# Side-chain substitutions in a minibinder for a Verrucomicrobiaceae SUKH superfamily protein

The target was a SUKH superfamily protein from Verrucomicrobiaceae.

Target sequence: MGLSADIAMQFCGRQITAAELDAFEGRHGVSLPKGYRKFMRAYNGGMVSPLAHFTFLDRDYCLHSLYSLNDNFPYELDRMCKSLNWEMAYSLGHLCFGRDPGGSEFFIATRGPDSGAIHFVDREEALGLGVVRIADSFRQLMEGLVPA

Starting minibinder: NFEDFTPEERDRQFELAAEAFVEAYRELGPRLTRETFAELVFAQEAVFARFRENTDNPVEELREAYDKIIEEREQ

Here is the predicted structure of the unmutated complex.
């Protein structure tokens, strides 16, 4: 897993097994992109420290927290996948896996030719900037994080 | 309240809330724990739920909640 040398994960979830990730895939009918799966095995979510951003087309996207599977924490991955706010995205095979400090969320595609692509969804779509494809893969996103 | 805000004013409230979260996060510094981090998250969710219903100034309410969380960790 390729985190930038200047950032680390804090408050990671408990260590989970390959079988737990296989069960998650079975419950949701998804196939986790390999980079994301490796991250979950290594960290199982947590908080990015220090605050860091990914820059795309002259805009900064702050990935602050990533969700944990089978962990007793507010951002539990199974529960977030069942959120009614994102039902359409989940029906199309996108998985919400993390968020910025203000609660806008990051999604990863798990099916089709776009599998692995990262989208950012603005918590408030006041200016019509609700959904943006910001990276081609989880690895590209995580390796591109730079301290703010 | 929420209904009285233009879309641009609503965006500004969310931006200010994100700034408030970051300020609290940084002020806690090494005192930040998994539990305190969860408190910051829950406060933000609670305030914005109330904002959508009836609160006048969500950012002020959020900053007050964060000040309390920080103060509790200084004593």
């Amino acid at each position: 897993m390729g985190l930038s040398a200047d950032i680390a994960m804090q408050f990671c979830g408990r260590q989970i097994t390959a079988a737990e990730l296989d069960a998650f895939e079975g419950r949701h009918g998804v196939s986790l992109p390999k980079g994301y799966r490796k991250f979950m095995r290594a960290y199982n979510g947590g908080m990015v420290s220090p605050l860091a951003h990914f820059t795309f087309l002259d805009r900064d996207y702050c990935l602050h927290s990533l969700y944990s599977l089978n962990d007793n924490f507010p951002y539990e991955l199974d529960r977030m996948c069942k959120s009614l706010n994102w039902e359409m995205a989940y029906s199309l095979g996108h998985l919400c896996f993390g968020r910025d400090p203000g609660g806008s969320e990051f999604f990863i595609a798990t099916r089709g030719p776009d599998s692995g692509a990262i989208h950012f969804v603005d918590r408030e779509e006041a200016l019509g900037l609700g959904v943006v494809r910001i990276a081609d893969s989880f690895r590209q996103l995580m390796e591109g994080l730079v301290p703010a | 309240n929420f209904e009285d805000f233009t879309p641009e004013e609503r965006d500004r409230q969310f931006e200010l809330a994100a700034e408030a979260f970051v300020e609290a996060y940084r002020e806690l510094g090494p005192r930040l724990t998994r539990e305190t981090f969860a408190e910051l998250v829950f406060a933000q969710e609670a305030v914005f739920a109330r904002f959508r219903e009836n609160t006048d100034n969500p950012v002020e309410e959020l900053r007050e909640a964060y000040d309390k969380i920080i103060e509790e960790r200084e004593q």

All structures and binding outcomes here came from computation, and none was measured.

1. With Phe37→Trp in the binder's second helix, binding was predicted to strengthen greatly. Phenylalanine had rested against the target's Phe11, Met47, His64 and Phe73. Tryptophan gave up Phe73 in this model but kept the others, reached Gly46, Ser65 and Tyr75, and formed a hydrogen bond to His64. Its larger ring probably filled the site better while supplying a donor that phenylalanine lacks. This mutant became the template, the design on which further substitutions were made.

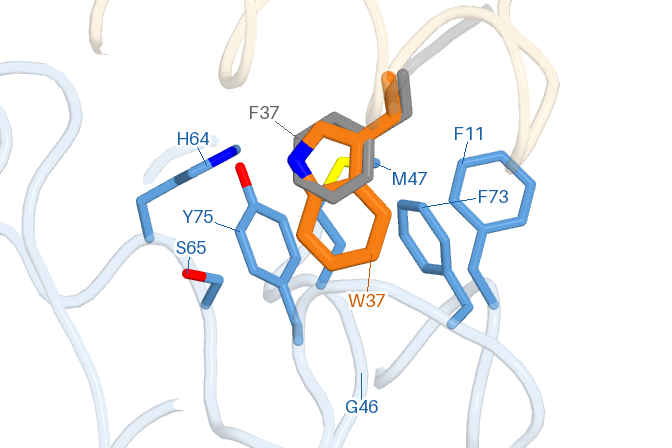
Phe37→Trp among target Phe11, Met47, His64 and Tyr75, with the old side chain in gray, the new one in orange and target residues in blue. Dashes in these pictures mark polar contacts in a single prediction; a bond that most other predictions lack is treated as absent in the text.

2. Computationally, the binder carrying Phe2→Asn bound less well than the template. Phe2, in the N-terminal loop, had leaned on the target's Glu124, whereas asparagine found no lasting partner. Binder Pro7 and Trp37 also lost touch with target Ala126 and Tyr75, respectively, and new contacts elsewhere evidently did not compensate. A small polar group may have been too little to hold this end in place. Phe2 stayed.

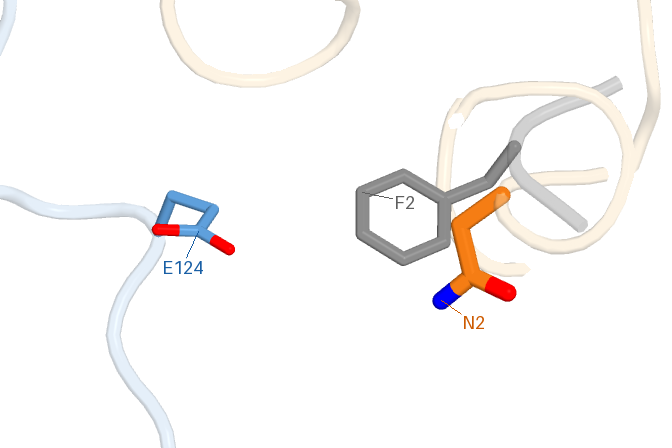
Phe2→Asn beside target Glu124.

3. Ala18→Gly, in the first helix, was classed as raising predicted affinity. Alanine had sat against the target's Pro101, while glycine only grazed Pro101 and Gly102. Glycine usually costs helix stability, and the lighter contact did not explain the gain, though losing the methyl group may have eased a tight fit against this target loop. Gly18 joined the template.

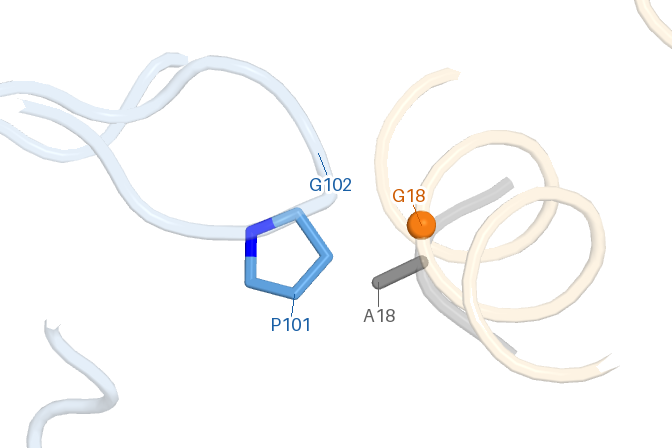
Ala18→Gly near target Pro101 and Gly102.

4. Relative to the template, Val22→Phe seemed to strongly disfavor complex formation in the model. Valine, on the first helix, had nestled against the target's Leu51 and Pro101. The mutant could not be placed reliably on the target, so its contacts were unknown. The ring was plausibly too bulky for a space that suited valine, and Val22 was kept.

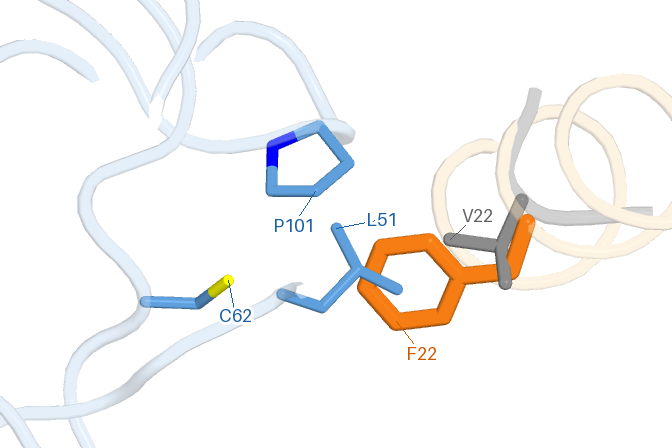
Val22→Phe with target Leu51, Cys62 and Pro101.

5. When Phe42→Asp was applied to the second helix, modelled binding weakened. Phenylalanine had covered the target's Pro74, which aspartate scarcely reached. A short, charged side chain offers little nonpolar surface to a proline ring, which may account for the loss. The template was unchanged.

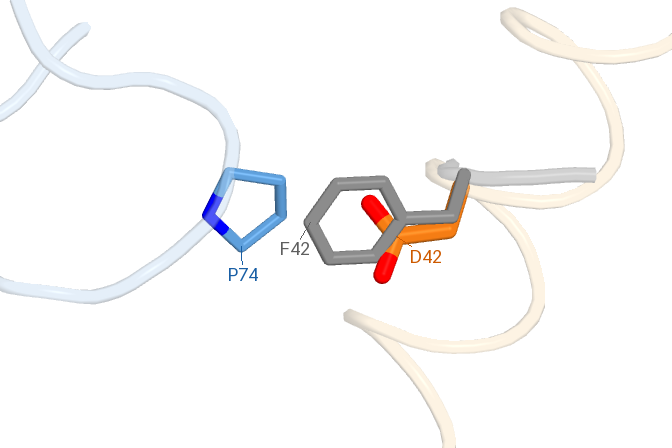
Phe42→Asp beside target Pro74.

6. The binder carrying both Phe14→Trp and Arg34→Ala was computed to bind far less well than the template. On the first helix, Trp14 kept the contacts with target Arg123 and Glu124 and added a hydrogen bond to Glu124. On the second, Arg34 had lain against target Phe11 and Phe73, hydrogen-bonded to the Phe11 backbone and formed a salt bridge with Asp71. Alanine retained only a contact with Phe11. Losing arginine's interactions looked the likelier cause, but the paired substitutions could not be separated, and neither was kept.

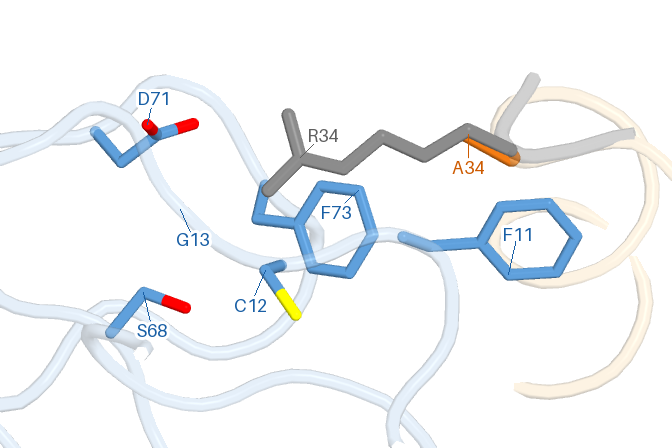
Arg34→Ala with target Phe11, Asp71 and Phe73.

7. Phe42→Glu was classed as preserving predicted affinity. Like phenylalanine, glutamate lay against the target's Pro74. Its extra methylene probably let it keep the contact that aspartate had mostly lost, suggesting that this position needed reach and could tolerate a charge. With no clear gain, the template retained Phe42.

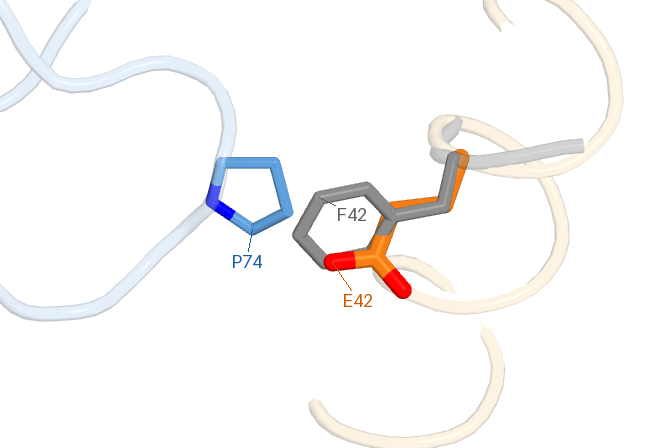
Phe42→Glu beside target Pro74.

8. Relative to the template, the reversion Trp37→Phe appeared to make the modelled complex much less favorable. Phenylalanine still met target Phe11, Met47, His64 and Phe73, but lost Gly46, Ser65, Tyr75 and the hydrogen bond to His64. Nearby, binder Arg34 lost its hydrogen bond to the target's Phe11 backbone, and Ala38 parted from target Phe73. Tryptophan thus seemed to help seat its neighbors too, and it stayed.

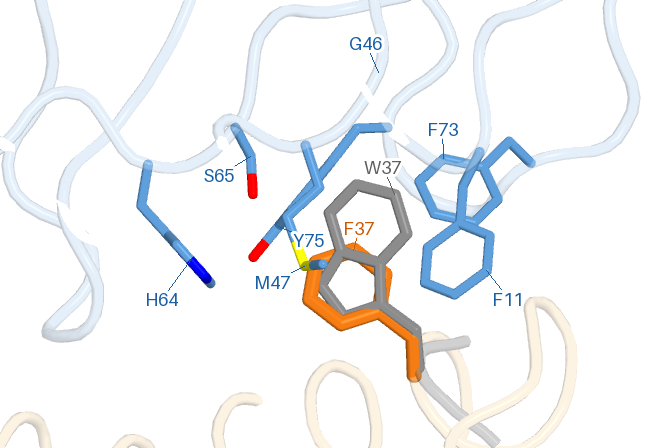
Trp37→Phe among target Phe11, Met47, His64, Phe73 and Tyr75.

9. With Phe48→His in the second helix, binding was expected to remain about the same. Phenylalanine had only brushed the target's Arg123, and histidine made similarly faint contact with Gly102, Gly103 and Arg123. Neither ring appeared to contribute much at this edge of the interface. Phe48 remained.

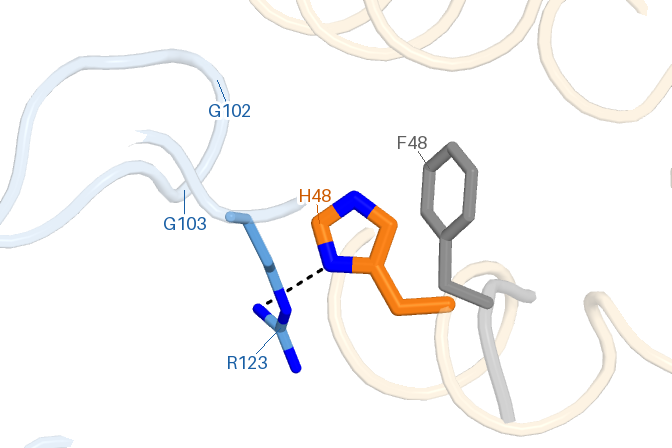
Phe48→His near target Gly102, Gly103 and Arg123.

10. Computationally, the binder carrying Arg10→Glu bound much more weakly than the template. Arg10, on the first helix, had just skimmed the target's Ala126, and glutamate made no persistent contact. So small a change in contacts did not explain so large a drop. Charge may have mattered, since the substitution put an acid in place of a base near the target's Glu124. Arg10 was retained.

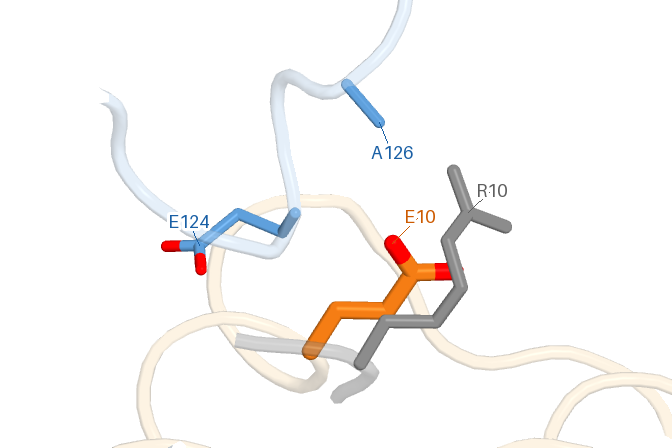
Arg10→Glu near target Glu124 and Ala126.

11. Arg34→Met was classed as sharply lowering predicted affinity. Arginine had bridged to target Asp71, bonded to the Phe11 backbone and lain along Phe11 and Phe73, whereas the mutant yielded no trustworthy binding arrangement. Methionine can mimic arginine's nonpolar stem but not its charged, hydrogen-bonding tip. Together with the Ala34 double mutant, this suggested that the tip mattered. Arg34 stayed.

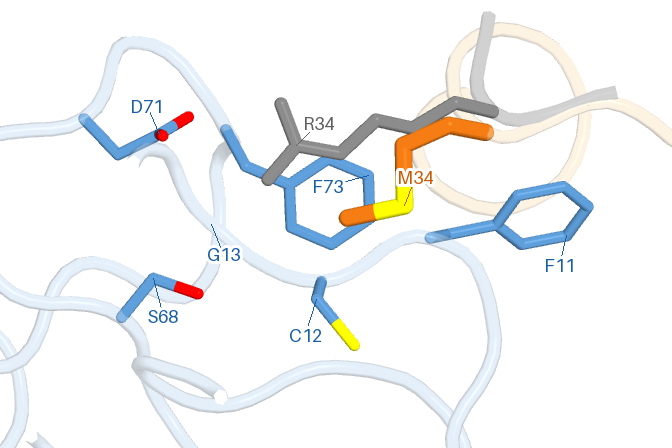
Arg34→Met, with the mutant laid onto the earlier design's pose, beside target Phe11, Asp71 and Phe73.

12. Relative to the template, Phe14→Tyr with Phe42→Leu seemed to favor the modelled complex. Tyr14 kept phenylalanine's contacts with target Arg123 and Glu124, and Leu42 kept the one with Pro74. Around them, binder Val41 gained target Phe73, and binder Glu45 switched its salt bridge from target Arg99 to Arg79. The second helix may have settled differently, but neither substitution could be credited alone. Both entered the template.

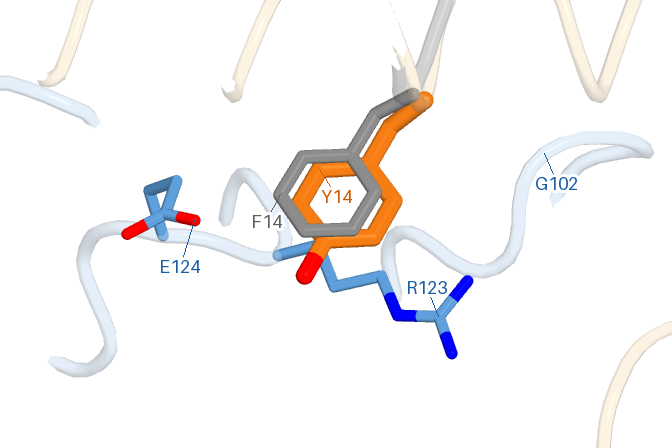
Phe14→Tyr near target Gly102, Arg123 and Glu124.

13. When Glu45→Gly was applied to the second helix, predicted binding fell steeply. The salt bridge to the target's Arg79 disappeared with nothing to replace it, and binder Trp37 lost its hydrogen bond to target His64. Glycine probably both removed a charge anchor and loosened the helix. Glu45 was kept.

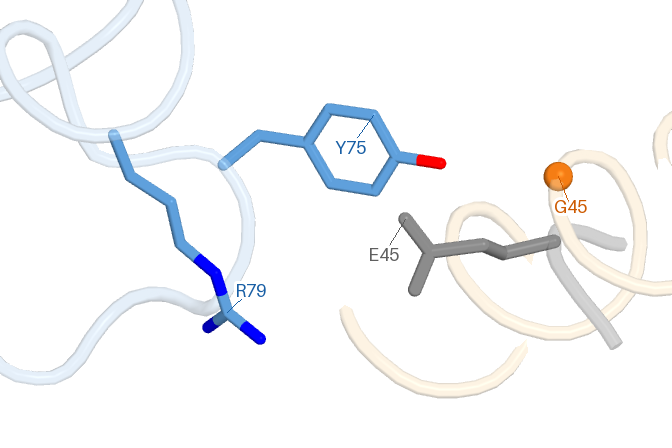
Glu45→Gly with target Tyr75 and Arg79.

14. The binder carrying Phe48→Glu was computed to bind less well than the template. Glutamate turned a glancing contact with the target's Arg123 into a salt bridge, and binder Glu8 picked up target Ala126. These gains left the decline unexplained. An exposed ion pair can be worth little in water, and since histidine had been tolerated, the negative charge or the missing ring may have been the cost. Phe48 stayed.

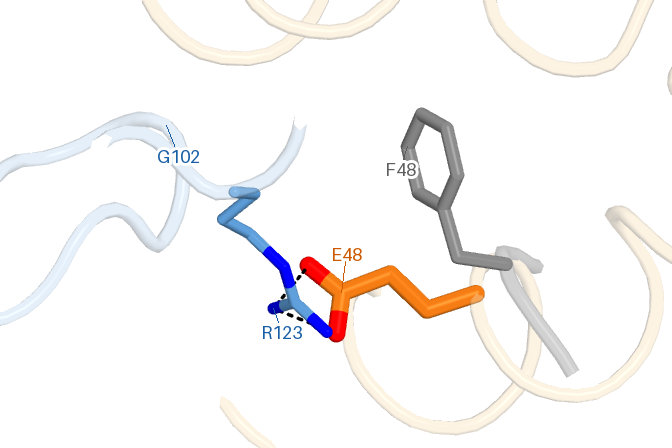
Phe48→Glu near target Gly102 and Arg123.

15. Leu42→Tyr was classed as lowering predicted affinity. Both side chains met the target's Pro74, but with tyrosine the neighboring binder Val41 lost target Phe73. That contact had appeared in the double mutant that replaced Phe42, so a large ring here may have hindered the helix from settling. Reaching Pro74 was evidently not enough, and Leu42 remained.

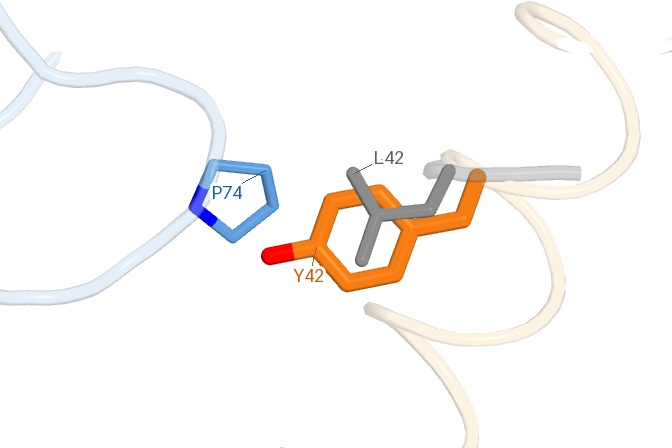
Leu42→Tyr beside target Pro74.

16. Relative to the template, Asn54→Gly with Glu74→Arg appeared to promote complex formation in the model. Both positions lay in binder loops, and neither held a lasting target contact before or after. The only interface gain was binder Trp37 reaching target Tyr75. Any benefit was presumably indirect, perhaps through loop geometry or overall charge, and could not be assigned to either substitution. Both were carried forward.

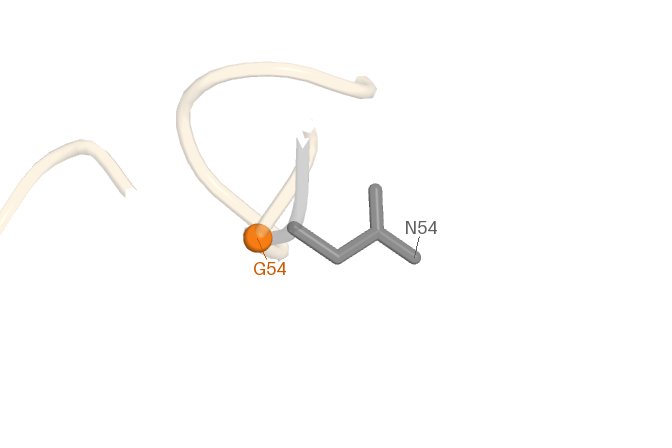
Asn54→Gly, with no target residue close enough to be drawn.

17. With Asp11→Ala in the first helix, modelled binding was essentially unchanged. Aspartate had rested against the target's Glu124, which alanine only skimmed. Contact between two acidic residues may have offered little to lose. The template kept Asp11.

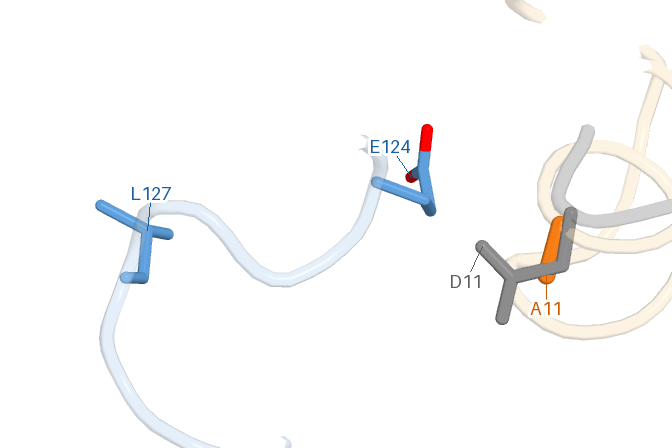
Asp11→Ala near target Glu124 and Leu127.

The best design overall was mutant 16, which carried Phe14→Tyr, Ala18→Gly, Phe37→Trp, Phe42→Leu, Asn54→Gly and Glu74→Arg. It was predicted to bind far better than the starting design, with a confidently modelled interface.

Final minibinder: NFEDFTPEERDRQYELAGEAFVEAYRELGPRLTRETWAELVLAQEAVFARFREGTDNPVEELREAYDKIIEERRQ

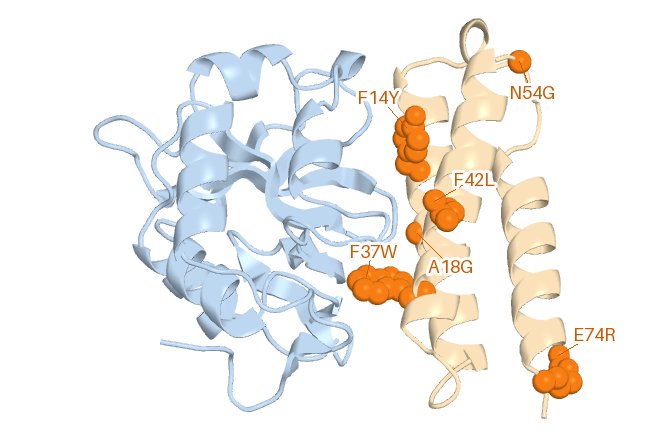
The whole final complex, with the target in pale blue, the binder in pale orange and side chains that differ from the start as orange spheres.

For this target, the predictions favored a nonpolar core flanked by matched charges. At its center, binder Trp37 spanned the target's Phe11, Met47, Phe73 and Tyr75 and hydrogen-bonded to His64. Binder Phe21, Val22, Tyr25 and Leu32 covered the patch formed by target Phe11, Met47, Leu51, His64 and Pro101, while Ala38, Val41 and Leu42 met the target's Phe73–Tyr75 loop. Of these, only positions 22 and 42 were varied. The models preferred compact valine at 22 and glycine at nearby 18, with leucine at 42 and tyrosine at 14 favored as a pair.

Around that core, the predictions favored binder Arg34 against target Asp71 and the Phe11 backbone, Glu45 against target Arg79, and Arg10, which in the final model formed a salt bridge with target Glu124. Positions 11 and 48 tolerated alanine and histidine, respectively. The models argued against removing those three charged anchors, shrinking Trp37, placing a bulky ring at 22, and using asparagine at 2, aspartate or tyrosine at 42, or glutamate at 48, even though that glutamate added a salt bridge.